The site on this target, the molybdopterin synthase sulfur carrier subunit from Acidobacteriota, posed a problem of mixed chemistry. Its strands offered a nonpolar patch, the neighbouring loops carried both acidic and basic side chains, and the chain ended in a tail of proline, valine, serine and glycine. An antibody Fv had to cover the greasy surfaces while accommodating the charges beside them.

Target sequence: MDRRGDRGSRQRRGAPCGNGTRVHVTVRLFARLREIAGAAELSRQLPDDATAGDAWNALAMEYPGLADYARSVSCAVNETYSRFTTRLHDGDEVAFLPPVSGG

Starting Fv: VH: EVQLVQSGAEVKKPGESLKISCKGSGYDFSLATIGWVRQMPGKGLEWMGYITLPFSFTRYSEKFKVQVTISADKSISTAYLQWSSLKASDTAMYYCARSYRATTPSIYFDVWGQGTLVTVSS VL: DIVMTQTPLSLSVTPGQPASISCRSSQSLVDDEGDNHLHWYLQKPGQSPQLLIYEASNRFSGVPDRFSGSGSGTDFTLKISRVEAEDVGVYYCMQSLDQLITFGQGTKVEIK

Structure prediction before any mutation:
Amino acid sequence: MDRRGDRGSRQRRGAPCGNGTRVHVTVRLFARLREIAGAAELSRQLPDDATAGDAWNALAMEYPGLADYARSVSCAVNETYSRFTTRLHDGDEVAFLPPVSGG
Amino acid sequence: EVQLVQSGAEVKKPGESLKISCKGSGYDFSLATIGWVRQMPGKGLEWMGYITLPFSFTRYSEKFKVQVTISADKSISTAYLQWSSLKASDTAMYYCARSYRATTPSIYFDVWGQGTLVTVSS
Amino acid sequence: DIVMTQTPLSLSVTPGQPASISCRSSQSLVDDEGDNHLHWYLQKPGQSPQLLIYEASNRFSGVPDRFSGSGSGTDFTLKISRVEAEDVGVYYCMQSLDQLITFGQGTKVEIK
């Protein structure tokens, strides 16, 4: 049994033969980032070796206003705060949050 | 000014319930993490748990996992620590604290509440 | 659980003299990216704790430069180059590796 207690579906992973496999992720954007992109939630396809950072970089190219946050944004994968080097898997949710404003 | 203001001191009897509060101001409460820390009289600091406000996700110290409930109401910028049945050994100072930068998996508390003294005695 | 051990548990310092506090963890606090998940706090008498050092060596905003942190992995040190009367209190190290948190026992610093 694997870590999938929340979705119900289980799939068996075999060794990939090629590199055409893609992962589907849900991206959540908070606060000012949501405003810049015009959406709180987006669906994206990424290469199967993509990281949270790859997802961010792709979004920042699509929505240039996000690039202003590149040095201060944080991310979470499946509601766990994570590094941008964290590898994404099919069905993952990756969230991007601006810095907490104060003072 | 960034502040965490906690509810006032409590005097309770064993077996009673209690919910204490921590209200944040001067920042976007919904983007931060609020932790709870216990300090028994004359003792050190003990982490109890935290809640991540973007996700309403709670994590507990194993010691406190079944002892308390951590929650929040984002609409009033308030986090809570709750007991269903207090014990005399719950007599302590309770602090809430904010984690400011969630840019890495590292959590550290940059703003602290003033503390809530809870006294539980017969 | 990661155990955090501070030494000494108490120290008395002549004003103007240096102080050094050690914190040791039962397992390494450095992550795969090289960051140390170790932080230092001061609790002055009658006050809430306040952050001094985050991620082993970074001084938090407003903290005087007489405070410095060093170390990596399992062994960490907080140094006060010249202790002042306002530095009295209890110093705690705190680990936050894997987003789980443990405090050390505390080191009480007094003026002699």

Residues are numbered sequentially along each chain, not by an antibody convention. All structures and outcomes here were computed rather than measured, so they are plausible but untested predictions.

In the starting design, heavy-chain Pro54 and Phe55 lay against the target's strands around Phe30, while heavy-chain Tyr27, Leu31 and Ala32 met its tail. Light-chain Asp31, Glu33 and Asp35 gathered around target Arg83. This design was the first baseline, meaning the best design so far, against which each trial was compared.

## Trial 1: Heavy-chain 28 and light-chain 31

Heavy-chain Asp28Tyr and light-chain Asp31Val together were predicted to weaken binding. Asp28 had only grazed target Ala31, Val100 and Ser101, whereas Asp31 had formed a salt bridge with target Arg83. Valine cannot make that bridge, a plausible cost, but the variant had no reliable pose and neither edit was tried alone.

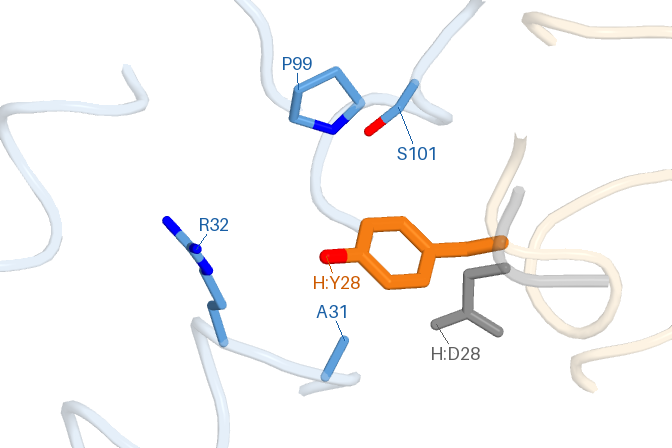
Heavy-chain Asp28Tyr, with the old side chain in gray, the new one in orange, and target Ala31, Arg32, Pro99 and Ser101 in blue. Only one of the repeated predictions is pictured each time, with dashes for its possible hydrogen bonds; some don't hold up in repeat predictions, and the text doesn't count them.

## Trial 2: Heavy-chain 31

With heavy-chain Leu31Val, predicted binding was reduced. Leucine had rested against target Ala31 and Pro98. Valine is shorter and branches closer to the backbone, so it may have failed to span the two, although its placement was uncertain.

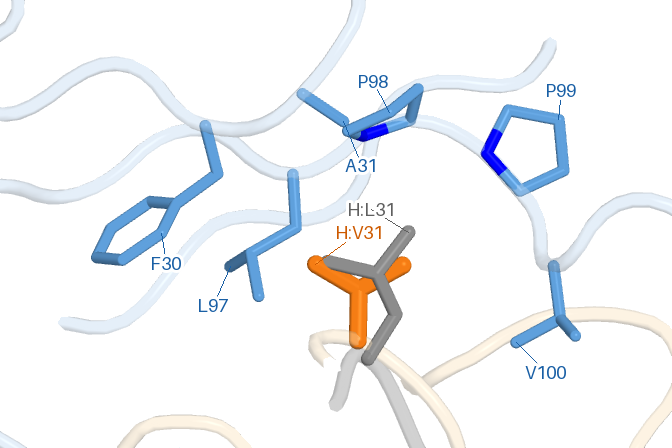
Heavy-chain Leu31Val beside target Phe30, Ala31 and Leu97 through Val100.

## Trial 3: Heavy-chain 55 and 102

The heavy-chain pair Phe55Asn and Ala102Asn was expected to hurt badly. Phe55 had nestled among target Phe30, Ala76, Glu79, Tyr81 and Ala95, while Ala102 had just brushed target Ser74. No dependable pose emerged. Exchanging a broad ring for a small polar amide was the likelier cause, though this trial could not separate the edits.

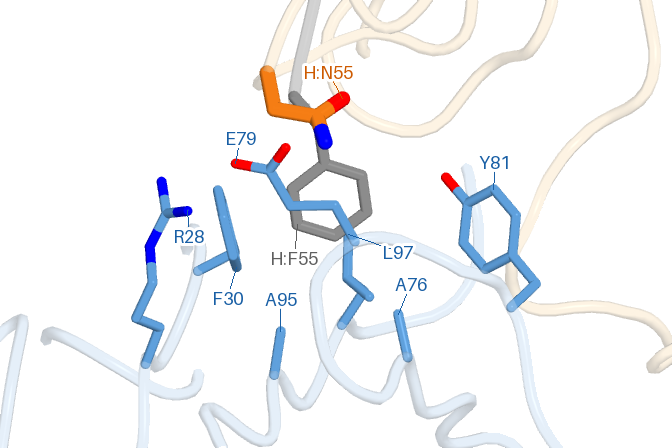
Heavy-chain Phe55Asn, overlaid on the baseline pose, with target residues including Phe30, Ala76, Glu79, Tyr81 and Ala95.

## Trial 4: Heavy-chain 26 and 100

Heavy-chain Gly26Leu with Tyr100Gly left predicted binding essentially unchanged. Leu26 lost glycine's faint contact with target Ser101. Where Tyr100 had skimmed target Val100, Gly100 made a backbone-to-backbone hydrogen bond with it.

The pose also shifted. Heavy-chain Leu53 and Phe57 picked up target Tyr81, and Phe55 reached target Arg28, but heavy-chain Tyr27, Leu31 and Pro105 lost their packing against target Val100, Ala31 and Arg83, respectively. Gains and losses apparently cancelled, and neither edit was kept.

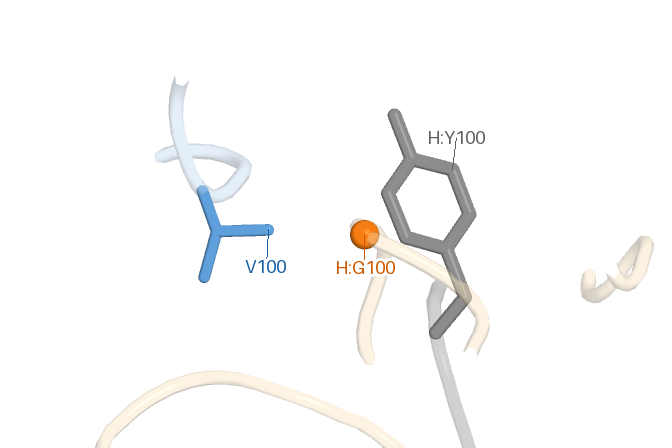
Heavy-chain Tyr100Gly next to target Val100.

## Trial 5: Heavy-chain 28

Heavy-chain Asp28Glu was predicted to weaken binding. The edit kept the charge and added one methylene to a residue that had scarcely met target Ala31, Val100 and Ser101. The variant could not be placed with confidence, and those slight contacts did not explain the loss.

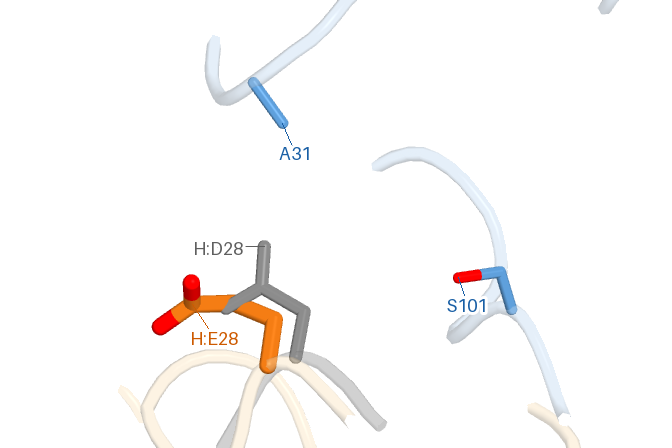
Heavy-chain Asp28Glu with target Ala31 and Ser101.

## Trial 6: Heavy-chain 26

Predicted binding was reduced by heavy-chain Gly26Asp. Glycine had lightly touched target Ser101, and the aspartate's contacts remained unresolved. Glycine permits backbone angles that other residues resist, so the loop may have preferred it, although leucine had been tolerated here alongside a second edit in trial 4.

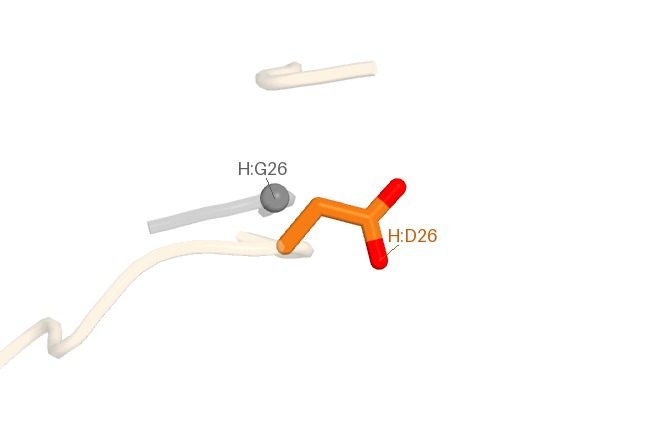
Heavy-chain Gly26Asp, with no target residue near enough to be drawn.

## Trial 7: Heavy-chain 54 and 100

Combining heavy-chain Pro54Val and Tyr100Glu made little difference to predicted binding. Valine covered target Phe30 and Leu97 as proline had, suggesting that either compact nonpolar residue suited this patch. Glu100 stayed peripheral, grazing target Pro99 and Val100. Heavy-chain Leu31 traded target Ala31 and Pro98 for Val100, against which heavy-chain Ala32 no longer packed. The starting design remained the baseline.

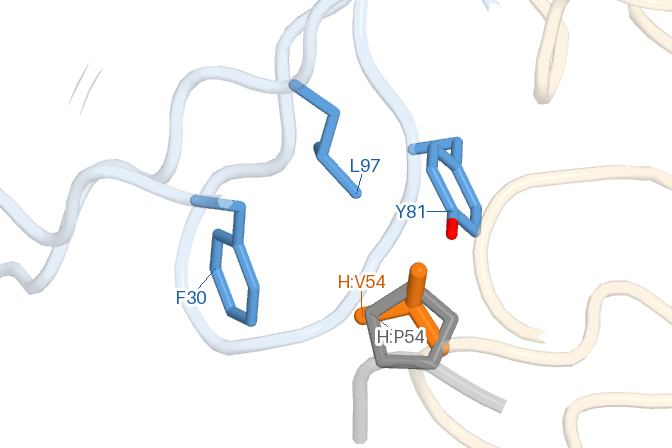
Heavy-chain Pro54Val against target Phe30, Tyr81 and Leu97.

## Trial 8: Heavy-chain 57

Heavy-chain Phe57Lys was predicted to strengthen binding greatly. The phenylalanine had found no consistent partner, whereas lysine just reached target Glu79. The contact was slight for so large an effect, but opposite charges attract without tight packing, and placing a flexible cation near a carboxylate probably accounted for some of the gain. Lys57 was carried forward in the new baseline.

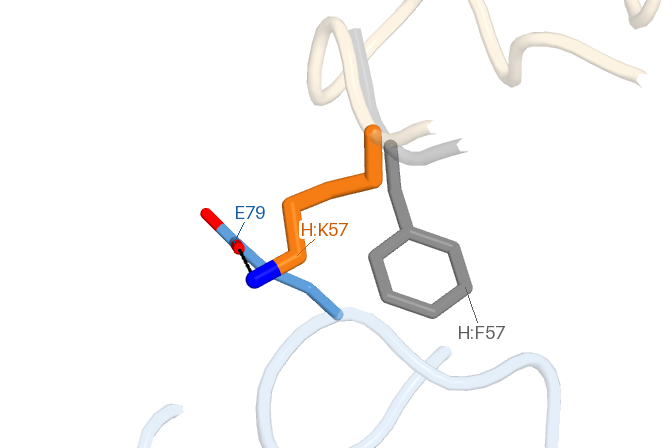
Heavy-chain Phe57Lys near target Glu79.

## Trial 9: Heavy-chain 55

The edit Phe55Trp in the heavy chain was expected to hurt. Tryptophan retained phenylalanine's contacts with target Phe30, Ala76, Glu79 and Tyr81, but lost those the baseline made with target Arg28 and Ala95. Added packing between light-chain Asp35 and target Arg83 did not compensate. The larger ring seemed to fit this surface less well.

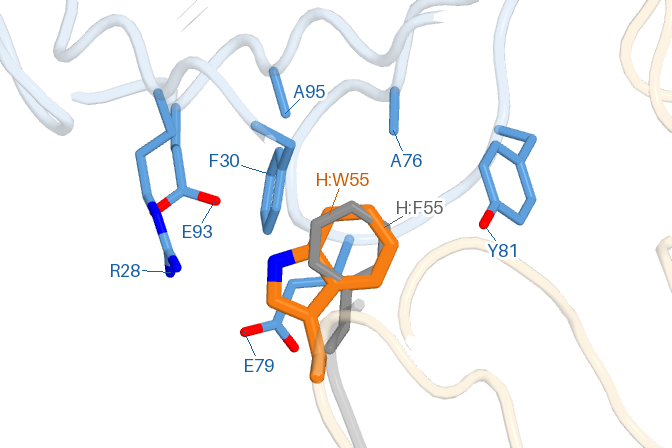
Heavy-chain Phe55Trp among target Arg28, Phe30, Ala76, Glu79, Tyr81, Glu93 and Ala95.

## Trial 10: Heavy-chain 55 again

With heavy-chain Phe55Ser, predicted binding was sharply reduced. No trustworthy pose was found, but a small hydroxyl side chain could hardly cover the surface around target Phe30 and Tyr81. Taken with asparagine and tryptophan, this suggested that the position needed a nonpolar ring of about phenylalanine's size. Phe55 stayed.

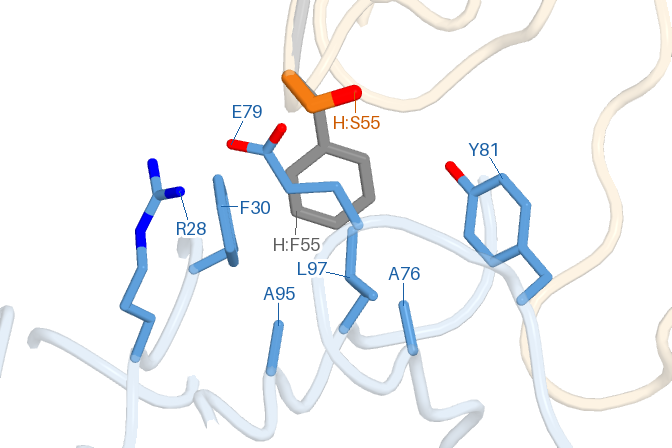
Heavy-chain Phe55Ser, overlaid on the baseline pose, with target residues including Arg28, Phe30, Ala76, Tyr81 and Ala95.

## Trial 11: Heavy-chain 32 and 101

Heavy-chain Ala32Leu and Arg101Gln together improved predicted binding. Alanine had only a glancing contact with target Val100 in the baseline. Leucine packed against it, and heavy-chain Leu31 joined in. Arg101 had hydrogen-bonded to target Ser74 and Tyr81 and leaned on that tyrosine, whereas glutamine merely brushed Ser74.

Better burial of the tail's valine may have outweighed the lost hydrogen bonds, or removing a positive charge may itself have suited this arginine-rich site. Neither edit was isolated, and both entered the baseline.

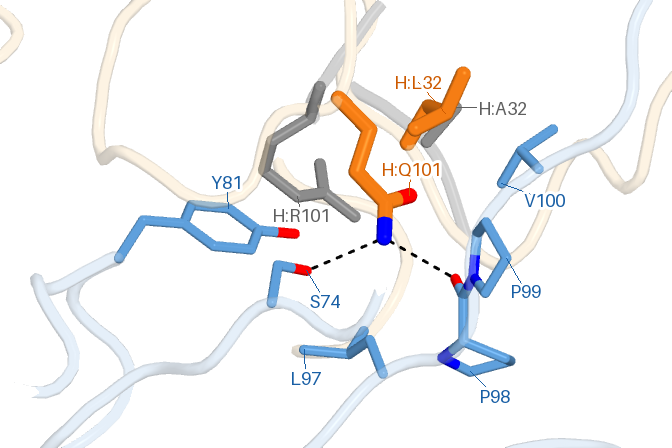
Heavy-chain Arg101Gln and Ala32Leu with target Ser74, Tyr81 and Leu97 through Val100.

## Trial 12: Light-chain 37

Light-chain His37Phe was expected to help. Histidine had made no lasting target contact, while phenylalanine came just within reach of target Arg83, and heavy-chain Pro105 lost its packing against target Ser82. The less polar ring may have supported the arginine or the surrounding antibody loops, but the contacts alone explained little. The baseline now included Phe37.

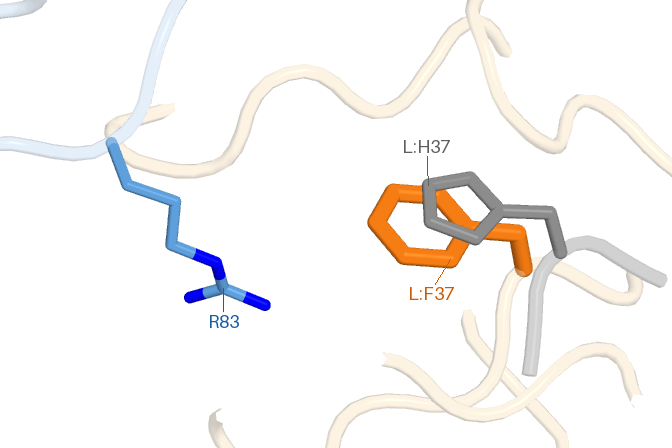
Light-chain His37Phe beside target Arg83.

## Trial 13: Heavy-chain 26 and light-chain 35

Pairing heavy-chain Gly26Leu with light-chain Asp35Asn reduced predicted binding. Gly26 had skimmed target Ser101 and Gly102, and Asp35 had both packed against target Arg83 and formed a salt bridge with it. Neither replacement held a target contact.

Elsewhere, heavy-chain Asp28 gained contacts with the tail as Val2 and Tyr27 lost theirs, and heavy-chain Thr103 met target Phe84. Since asparagine resembles aspartate without the charge, the missing bridge was a likely cause, though Leu26 may have contributed. Both edits were dropped.

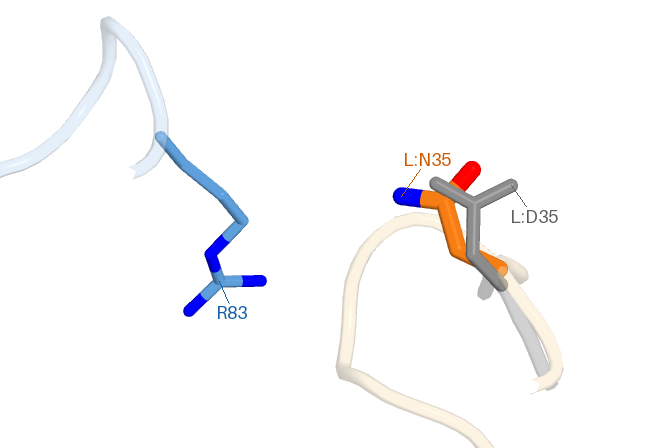
Light-chain Asp35Asn with target Arg83.

## Trial 14: Heavy-chain 103

Heavy-chain Thr103Trp was predicted to weaken binding. Threonine had sat against target Ser72, and tryptophan kept that contact while adding target Arg71. However, light-chain Asp35 no longer packed against target Arg83, so the extra bulk may have bought local contact at the expense of fit elsewhere. Threonine was retained.

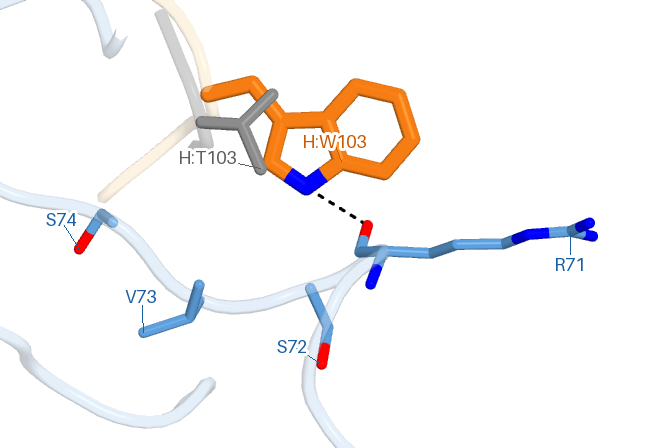
Heavy-chain Thr103Trp along target Arg71, Ser72, Val73 and Ser74.

## Trial 15: Heavy-chain 102

Heavy-chain Ala102Phe was expected to hurt. Like alanine, the ring only grazed target Ser74. Meanwhile heavy-chain Thr103 lost its packing with target Ser72, light-chain Glu33 its hydrogen bond to target Thr85, and light-chain Asp35 its packing with target Arg83. Bulk in this loop again appeared to disturb other contacts, and the baseline stood.

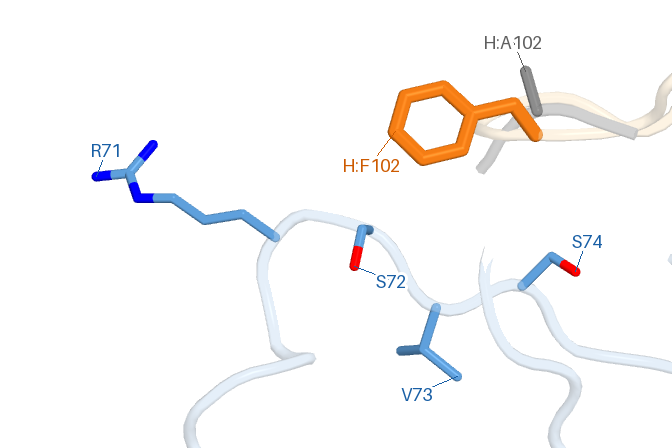
Heavy-chain Ala102Phe near target Arg71, Ser72, Val73 and Ser74.

## What the predictions favored

The best design was that of trial 12, carrying heavy-chain Ala32Leu, Phe57Lys and Arg101Gln with light-chain His37Phe. Its predicted binding was much improved over the start, and its interface was modelled with confidence.

Final Fv: VH: EVQLVQSGAEVKKPGESLKISCKGSGYDFSLLTIGWVRQMPGKGLEWMGYITLPFSKTRYSEKFKVQVTISADKSISTAYLQWSSLKASDTAMYYCARSYQATTPSIYFDVWGQGTLVTVSS VL: DIVMTQTPLSLSVTPGQPASISCRSSQSLVDDEGDNFLHWYLQKPGQSPQLLIYEASNRFSGVPDRFSGSGSGTDFTLKISRVEAEDVGVYYCMQSLDQLITFGQGTKVEIK

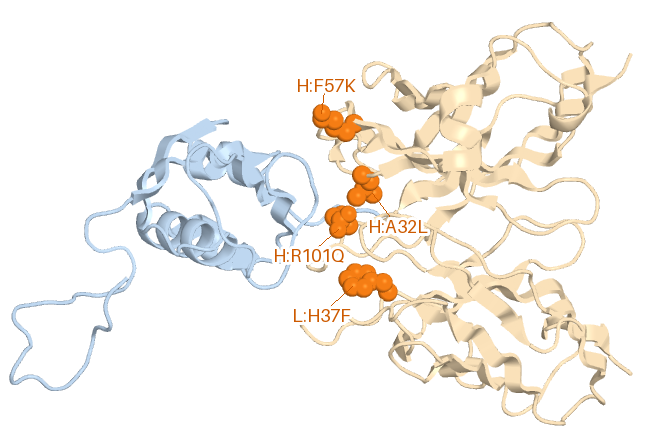
The whole final complex, with the target in pale blue, the binder in pale orange, and side chains that differ from the start as orange spheres.

On the target's strands, the predictions favored phenylalanine at heavy-chain 55, beside a compact proline or valine at 54. Next to this patch they favored lysine at heavy-chain 57, which formed a salt bridge with target Glu79 in the final model. The tail suited nonpolar cover, with heavy-chain Tyr27, Leu31, Leu32 and Tyr100 around target Val100, although position 100 appeared tolerant. Target Tyr81 was met by heavy-chain Thr52, Phe55, Gln101 and Pro105. For target Arg83, the preferred setting was the acidic cluster of light-chain Asp31, Glu33 and Asp35, with Phe37 nearby.

The predictions argued against small polar residues or tryptophan at heavy-chain 55, bulky aromatics at 102 and 103, and aspartate at 26, glutamate at 28 or valine at 31 in the same chain. Less firmly, since those edits came in pairs, they also argued against neutralizing the light-chain aspartates that bridged to target Arg83.